The binder covers a surface of phage lambda DNA-packaging protein FI made up of an exposed strand and the helices and loops around it.

Target sequence: MTKDELIARLRSLGEQLNRDVSLTGTKEELALRVAELKEELDDTDETAGQDTPLSRENVLTGHENEVGSAQPDTVILDTSELVTVVALVKLHTDALHATRDEPVAFVLPGTAFRVSAGVAAEMTERGLARMQ

Starting minibinder, 94 residues: SSNHNEAGVSWEIISIRKDNKDYGPWFIITILIRRKGELPVLLTIAFVGQPKSKIMREADEIRREFEKDFRAYGLSDRSGEIAFNEFMRFVRRQ

Folding the sequences together gives this model.
Amino acid sequence: MTKDELIARLRSLGEQLNRDVSLTGTKEELALRVAELKEELDDTDETAGQDTPLSRENVLTGHENEVGSAQPDTVILDTSELVTVVALVKLHTDALHATRDEPVAFVLPGTAFRVSAGVAAEMTERGLARMQ
Amino acid sequence: SSNHNEAGVSWEIISIRKDNKDYGPWFIITILIRRKGELPVLLTIAFVGQPKSKIMREADEIRREFEKDFRAYGLSDRSGEIAFNEFMRFVRRQ
Repeated sequence: MTKDELIARLRSLGEQLNRDVSLTGTKEELALRVAELKEELDDTDETAGQDTPLSRENVLTGHENEVGSAQPDTVILDTSELVTVVALVKLHTDALHATRDEPVAFVLPGTAFRVSAGVAAEMTERGLARMQ
Repeated sequence: SSNHNEAGVSWEIISIRKDNKDYGPWFIITILIRRKGELPVLLTIAFVGQPKSKIMREADEIRREFEKDFRAYGLSDRSGEIAFNEFMRFVRRQ
């Protein structure tokens, strides 16, 4: 598939998702972005874009898109089992802010945050975080 | 992997790896960043317990974080996007 074909496909997918999509990059970067948008389009269809507030069982899944993005793909952590650790590298994991019960998507090195005790132990064993 | 140079800063992906653990897959990318006259630094980003499908769905957010991280070292958004695309190519093959 040529770069021009990938650009055309990206433009079409962006129109279907009603969003602007970057059309720059190498052929492989564009192909990856096409794959990403196709997955988003499929997920959007299933979550019924319109709202039904969501499929019912969801449960959780795929839910409401907030006007904010929140929700649904976010795991809700049980705060009674969380421990505080300090990141040694940048981390993307299901975590809460160190002192507030709000999710944190990316944690910078040197920042304290809370995750489940099992995840904390594995992060520490691998040198990705340290116990406080 | 390729060494890249931009405005007196060089960078290179040292590794991208996957570990399978009890709490889902761990994807870790490490990038070496060097600037003349300064000690080299490693930029490591670990995606802990984040399955392939979730990473693919969050691609735009992750790309922006790579660009932000690269800007912190004086590198362009394009360089951040290149590293992001290599990371995503690795993840897609898993």

Every verdict on binding comes from a prediction, and the structures too are computed rather than measured. Substitutions are always in the binder, and each design is compared with the reference, the best design so far.

Problem: Trp26 packs against target Glu122, Met123, Arg126 and Leu128, and Ile45 against target Lys90. What do Trp26→Ser and Ile45→Tyr do together?

Solution: The pair is predicted to be neutral. Ser26 only grazes target Glu122, while Tyr45 keeps the Lys90 contact. In a shifted pose, binder Ile28 reaches target Leu128, which may offset the lost packing.

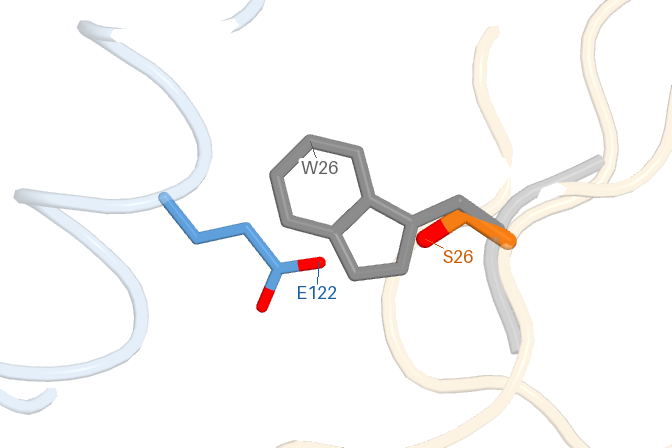
Trp26→Ser near target Glu122, with the old side chain gray, the new one orange and target residues blue. Throughout, dashed lines are the polar contacts of just the one model drawn; a bond that most other predictions lack is treated as absent in the text.

Problem: Lys54 brushes target Asp73, His92 and Asp94. Glu65, also in the first helix, salt-bridges target Lys90 and rests on Phe106. How do Lys54→His and Glu65→Trp fare?

Solution: The design ranks far lower and cannot be placed reliably on the target. Losing the salt bridge is a plausible cause.

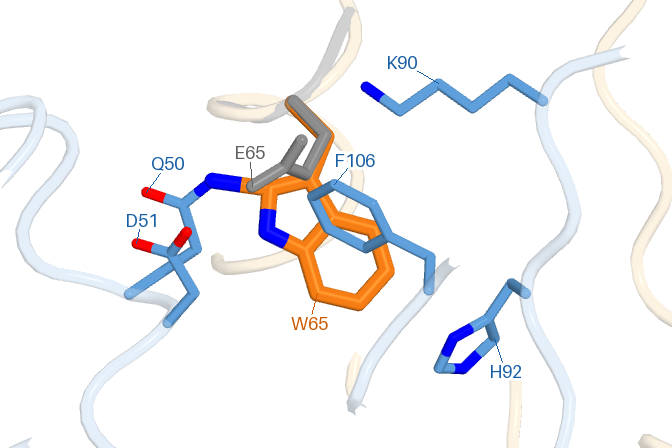
Glu65→Trp with target Lys90, His92 and Phe106.

Problem: Helical Glu61 touches target Phe106, while Glu81 has no lasting contact. What follows from Glu61→Phe and Glu81→Tyr?

Solution: The ranking hardly moves. Phe61 meets target Pro72, Ala105 and Phe106, and Tyr81 meets target Arg33, but the extra packing brings no evident benefit.

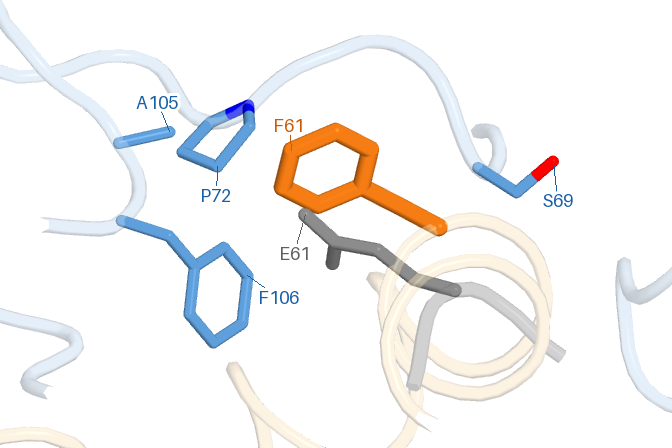
Glu61→Phe with target Pro72, Ala105 and Phe106.

Problem: In the first helix, Glu58 hydrogen-bonds to target His92 and Glu65 pairs with target Lys90. What about Glu58→Gln with Glu65→Val?

Solution: This is predicted to be strongly deleterious, leaving the pose uncertain. Both negative charges disappear, and valine's inability to pair with lysine may matter.

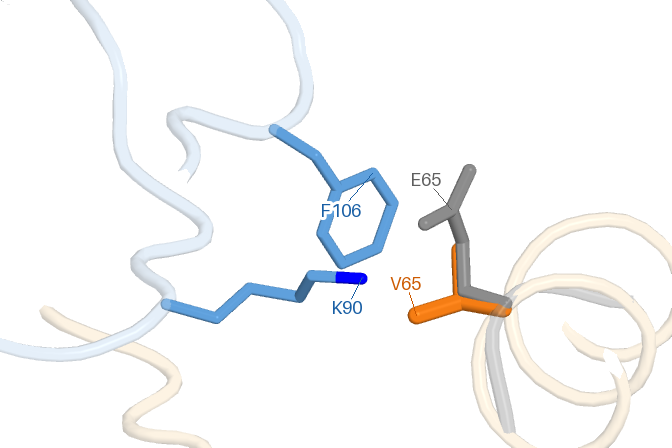
Glu65→Val with target Lys90 and Phe106.

Problem: Thr44, in the fourth strand, touches target Val89 and bonds backbone to backbone with Lys90, the salt-bridge partner of binder Glu65. Where do Thr44→Phe and Glu65→Met rank?

Solution: They rank far lower, with no dependable pose. Bulk on the paired strand, the missing charge, or both could be responsible.

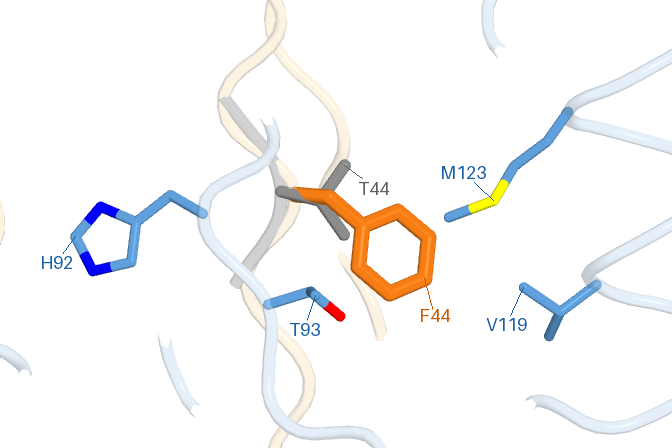
Thr44→Phe with target His92, Thr93, Val119 and Met123.

Problem: Glu65 and Asp69, a helical turn apart, both salt-bridge target Lys90. What happens with Glu65→Trp and Asp69→Trp?

Solution: The design ranks far lower, and its placement is unresolved. Large aromatic rings apparently cannot stand in for the acids around this lysine.

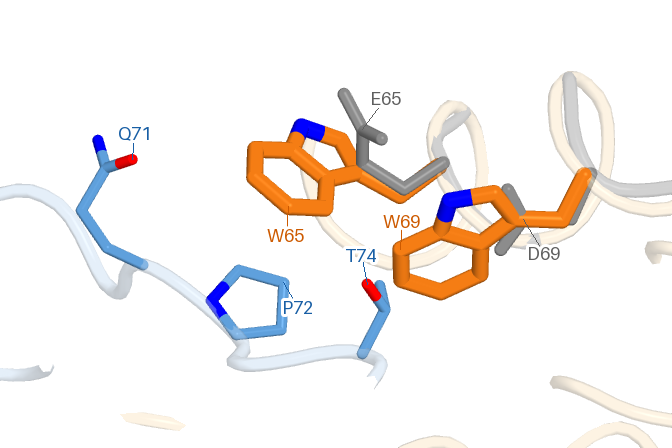
Glu65→Trp and Asp69→Trp with target Gln71, Pro72 and Thr74.

Problem: Arg78 and Arg92, in the second helix, lack consistent target contacts. What is the effect of Arg78→Lys and Arg92→Lys?

Solution: It is predicted to be neutral, although the pose moves. Both lysines preserve the positive charge, and neither engages the target.

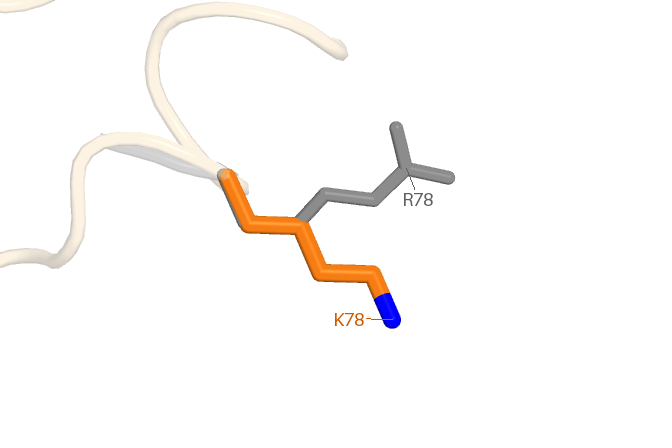
Arg78→Lys, with no target residue near enough to draw.

Problem: Asp69 pairs with target Lys90, while Met88, in the second helix, has no regular partner. How do Asp69→Trp and Met88→Val compare with the reference?

Solution: They rank far lower. Trp69 lies against target Leu60, Lys90 and Pro109, and Val88 stays out of contact. The packing probably fails to repay the lost salt bridge.

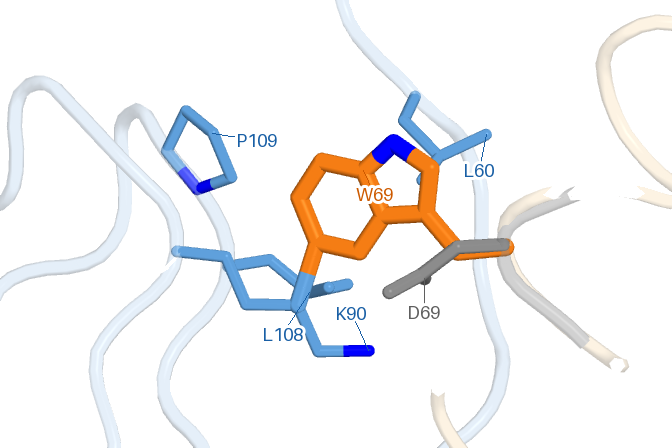
Asp69→Trp with target Leu60, Lys90 and Pro109.

Problem: Thr44 lies along target Val89 and Lys90, and Glu58 bonds to target His92. What do Thr44→Tyr and Glu58→His bring?

Solution: The combination is predicted to be strongly deleterious, and no trustworthy pose emerges. Tyrosine may disturb the strand pairing, though the two effects cannot be separated.

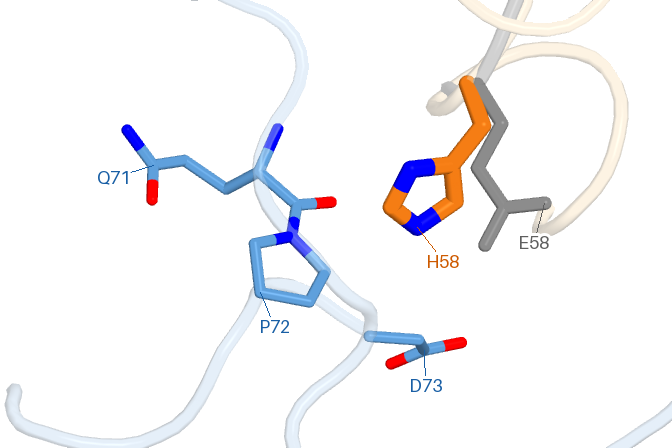
Glu58→His with target Gln71, Pro72 and Asp73.

Problem: Trp26 covers the patch around target Met123 and Arg126, while helical Ile62 skims target Phe106. How do Trp26→Asp and Ile62→Trp perform?

Solution: The design ranks lower. Asp26 salt-bridges target Arg126 and Trp62 settles on target His92, but binder Gln50 loses its packing on that histidine and Glu58 its hydrogen bond. The new tryptophan may be crowding them out.

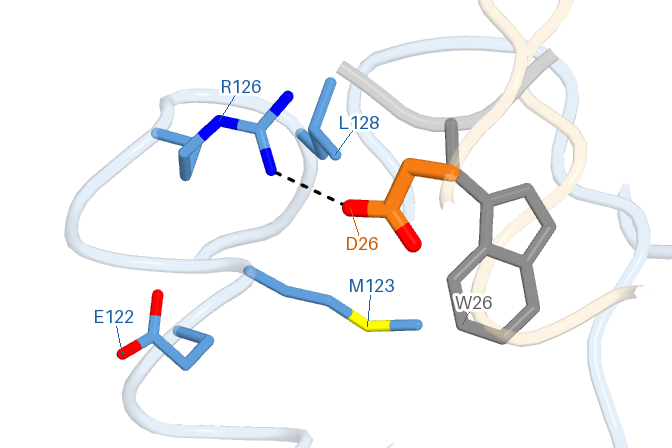
Trp26→Asp with target Glu122, Met123, Arg126 and Leu128.

Problem: Loop residue Gln50 touches and hydrogen-bonds to target His92, while Asp60 has no stable contact. Do Gln50→Tyr and Asp60→Trp change the ranking?

Solution: It stays about level. Tyr50 packs against target His92 and Thr93, and Trp60 finds no partner. Binder Glu58 also loses its bond to His92, suggesting that this bond is dispensable here.

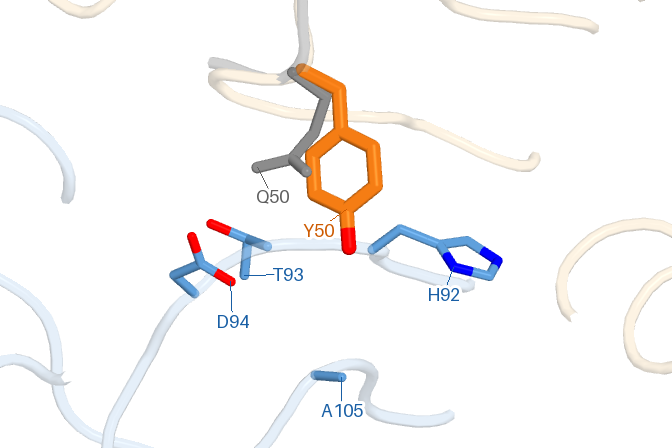
Gln50→Tyr with target His92, Thr93, Asp94 and Ala105.

Problem: Thr44 adjoins target Val89 and Lys90, and Met88 is off the interface. What results from Thr44→Leu and Met88→His?

Solution: The pair is predicted to be deleterious. Leu44 retains the packing and backbone bond, and His88 remains unengaged, so these contacts do not explain the drop.

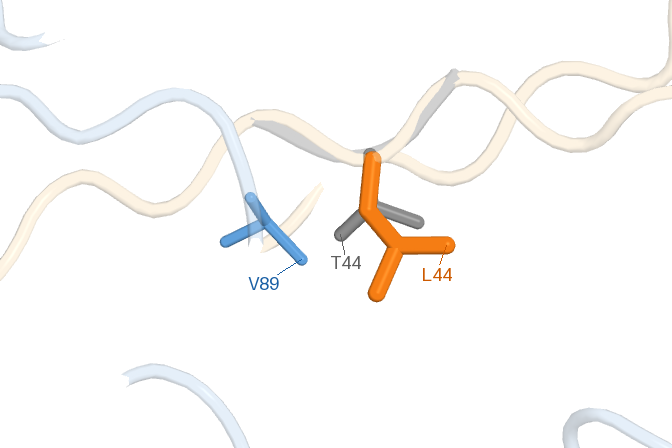
Thr44→Leu with target Val89.

Problem: Neither Asn85 nor Arg92, in the second helix, touches the target steadily. Where do Asn85→Lys and Arg92→Ile place the design?

Solution: It ranks higher and becomes the reference, carrying both substitutions forward. The pose shifts, but neither new residue holds a target contact, leaving the gain unexplained.

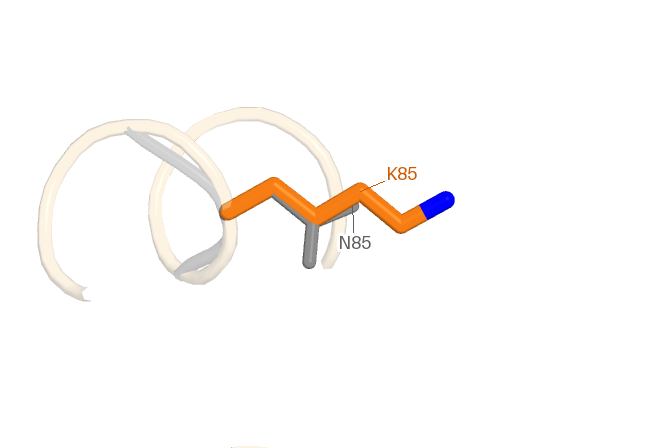
Asn85→Lys, with no target residue near enough to draw.

Problem: Thr44 pairs with the target strand beside Val89, and Glu61 rests on target Phe106. How do Thr44→Asp and Glu61→Tyr fare?

Solution: This design ranks far lower. Asp44 keeps the strand contacts, and Tyr61 touches target Ala105 and Phe106. Since an aromatic at binder position 61 is tolerated in another design, placing a charge against nonpolar Val89 is the likelier cost.

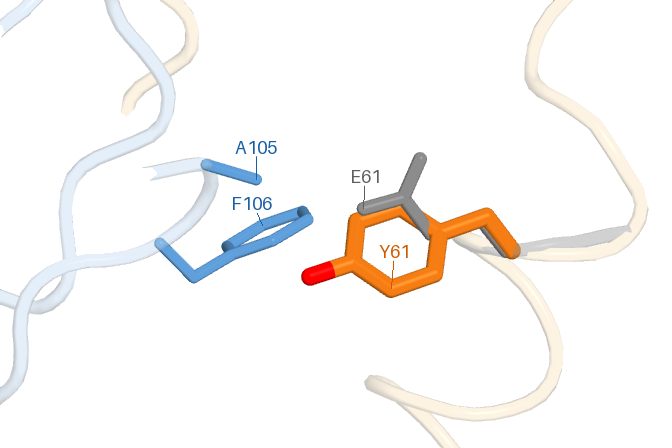
Glu61→Tyr with target Ala105 and Phe106.

Problem: Strand residue Ala46 shares backbone bonds with target Lys90 and His92 and touches Leu128. Binder Asp69 salt-bridges that lysine. What is expected of Ala46→Asp and Asp69→Tyr?

Solution: They are predicted to be strongly deleterious, without a credible pose. Charge beside a leucine and the loss of a salt bridge could each contribute.

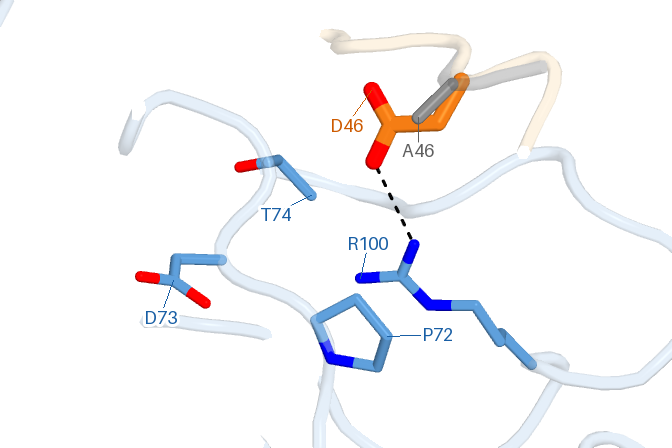
Ala46→Asp with target Pro72, Asp73, Thr74 and Arg100.

Problem: Asp19, in the second strand, salt-bridges target Arg126, and loop residue Lys21 sits near the same arginine. What do Asp19→Glu and Lys21→Gly do?

Solution: The design ranks higher, and both substitutions join the reference. Glu19 keeps the bridge, while Gly21 makes only glancing contact. Binder Asn20 and Asp22 gain backbone hydrogen bonds to target Arg126 and Glu122, respectively. Relief of charge repulsion and a more flexible loop may both help.

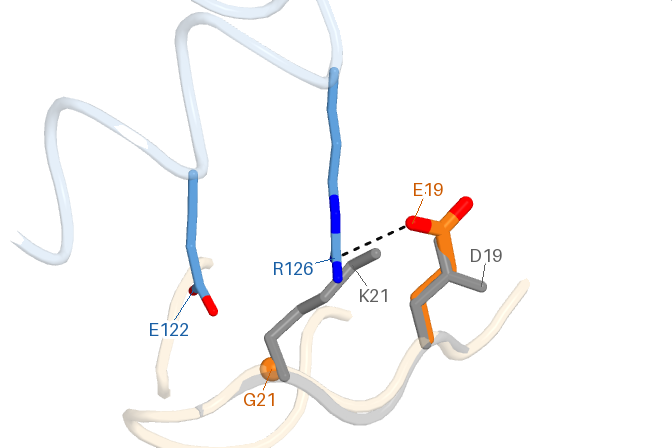
Lys21→Gly and Asp19→Glu with target Glu122 and Arg126.

Problem: Trp26, in the third strand, spans target Glu122, Met123, Arg126 and Leu128, and loop residue Leu39 touches target Pro53. How do Trp26→Ile and Leu39→Pro compare?

Solution: The pair is predicted to be beneficial and is kept. Ile26 packs only against target Arg126, Pro39 has no persistent contact, and binder Ala46 regains target Leu128. Isoleucine may suit the strand, or proline may stiffen the loop, but neither is tested alone.

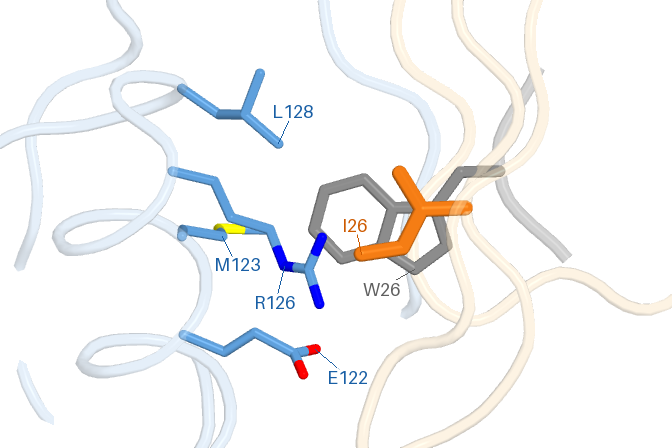
Trp26→Ile with target Glu122, Met123, Arg126 and Leu128.

The best design overall carries Asp19→Glu, Lys21→Gly, Trp26→Ile, Leu39→Pro, Asn85→Lys and Arg92→Ile. It ranks far higher than the start, with a confidently predicted interface.

Final sequence: SSNHNEAGVSWEIISIRKENGDYGPIFIITILIRRKGEPPVLLTIAFVGQPKSKIMREADEIRREFEKDFRAYGLSDRSGEIAFKEFMRFVIRQ

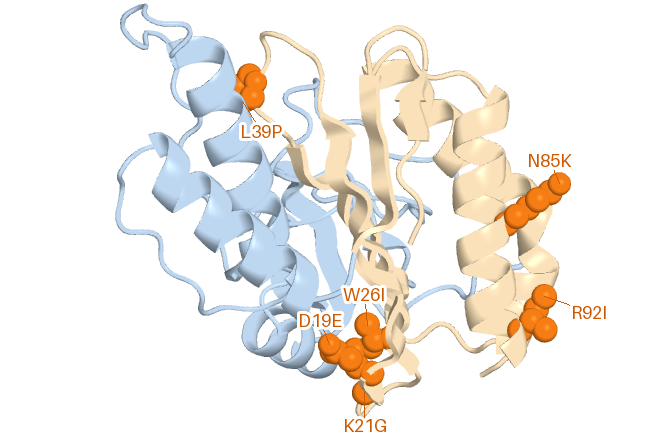
The final complex, with the target pale blue, the binder pale orange and side chains that differ from the start as orange spheres.

The predictions favor a binder whose residues 44 to 48 pair with the target strand at Lys90 to His92, with compact, uncharged side chains at Thr44, Ala46 and Val48. They also favor acids at binder positions 65 and 69, facing target Lys90. Every design that replaces either acid or Thr44 ranks lower, though always with a second substitution present. The final model also lays binder Ile14, Leu32 and Pro40 against the target helix spanning Lys27 to Glu36, contacts that no substitution tests.

Near target Arg126, the preferred combination is an acid at binder position 19, no positive charge at 21 and a moderately sized nonpolar residue at 26. Binder positions 45, 50 and 61 can accept aromatics, without evident gain. The changes to avoid, by these predictions, are bulk or charge at position 44, an acid at 46, and trading the salt bridges to target Lys90 for hydrophobic packing.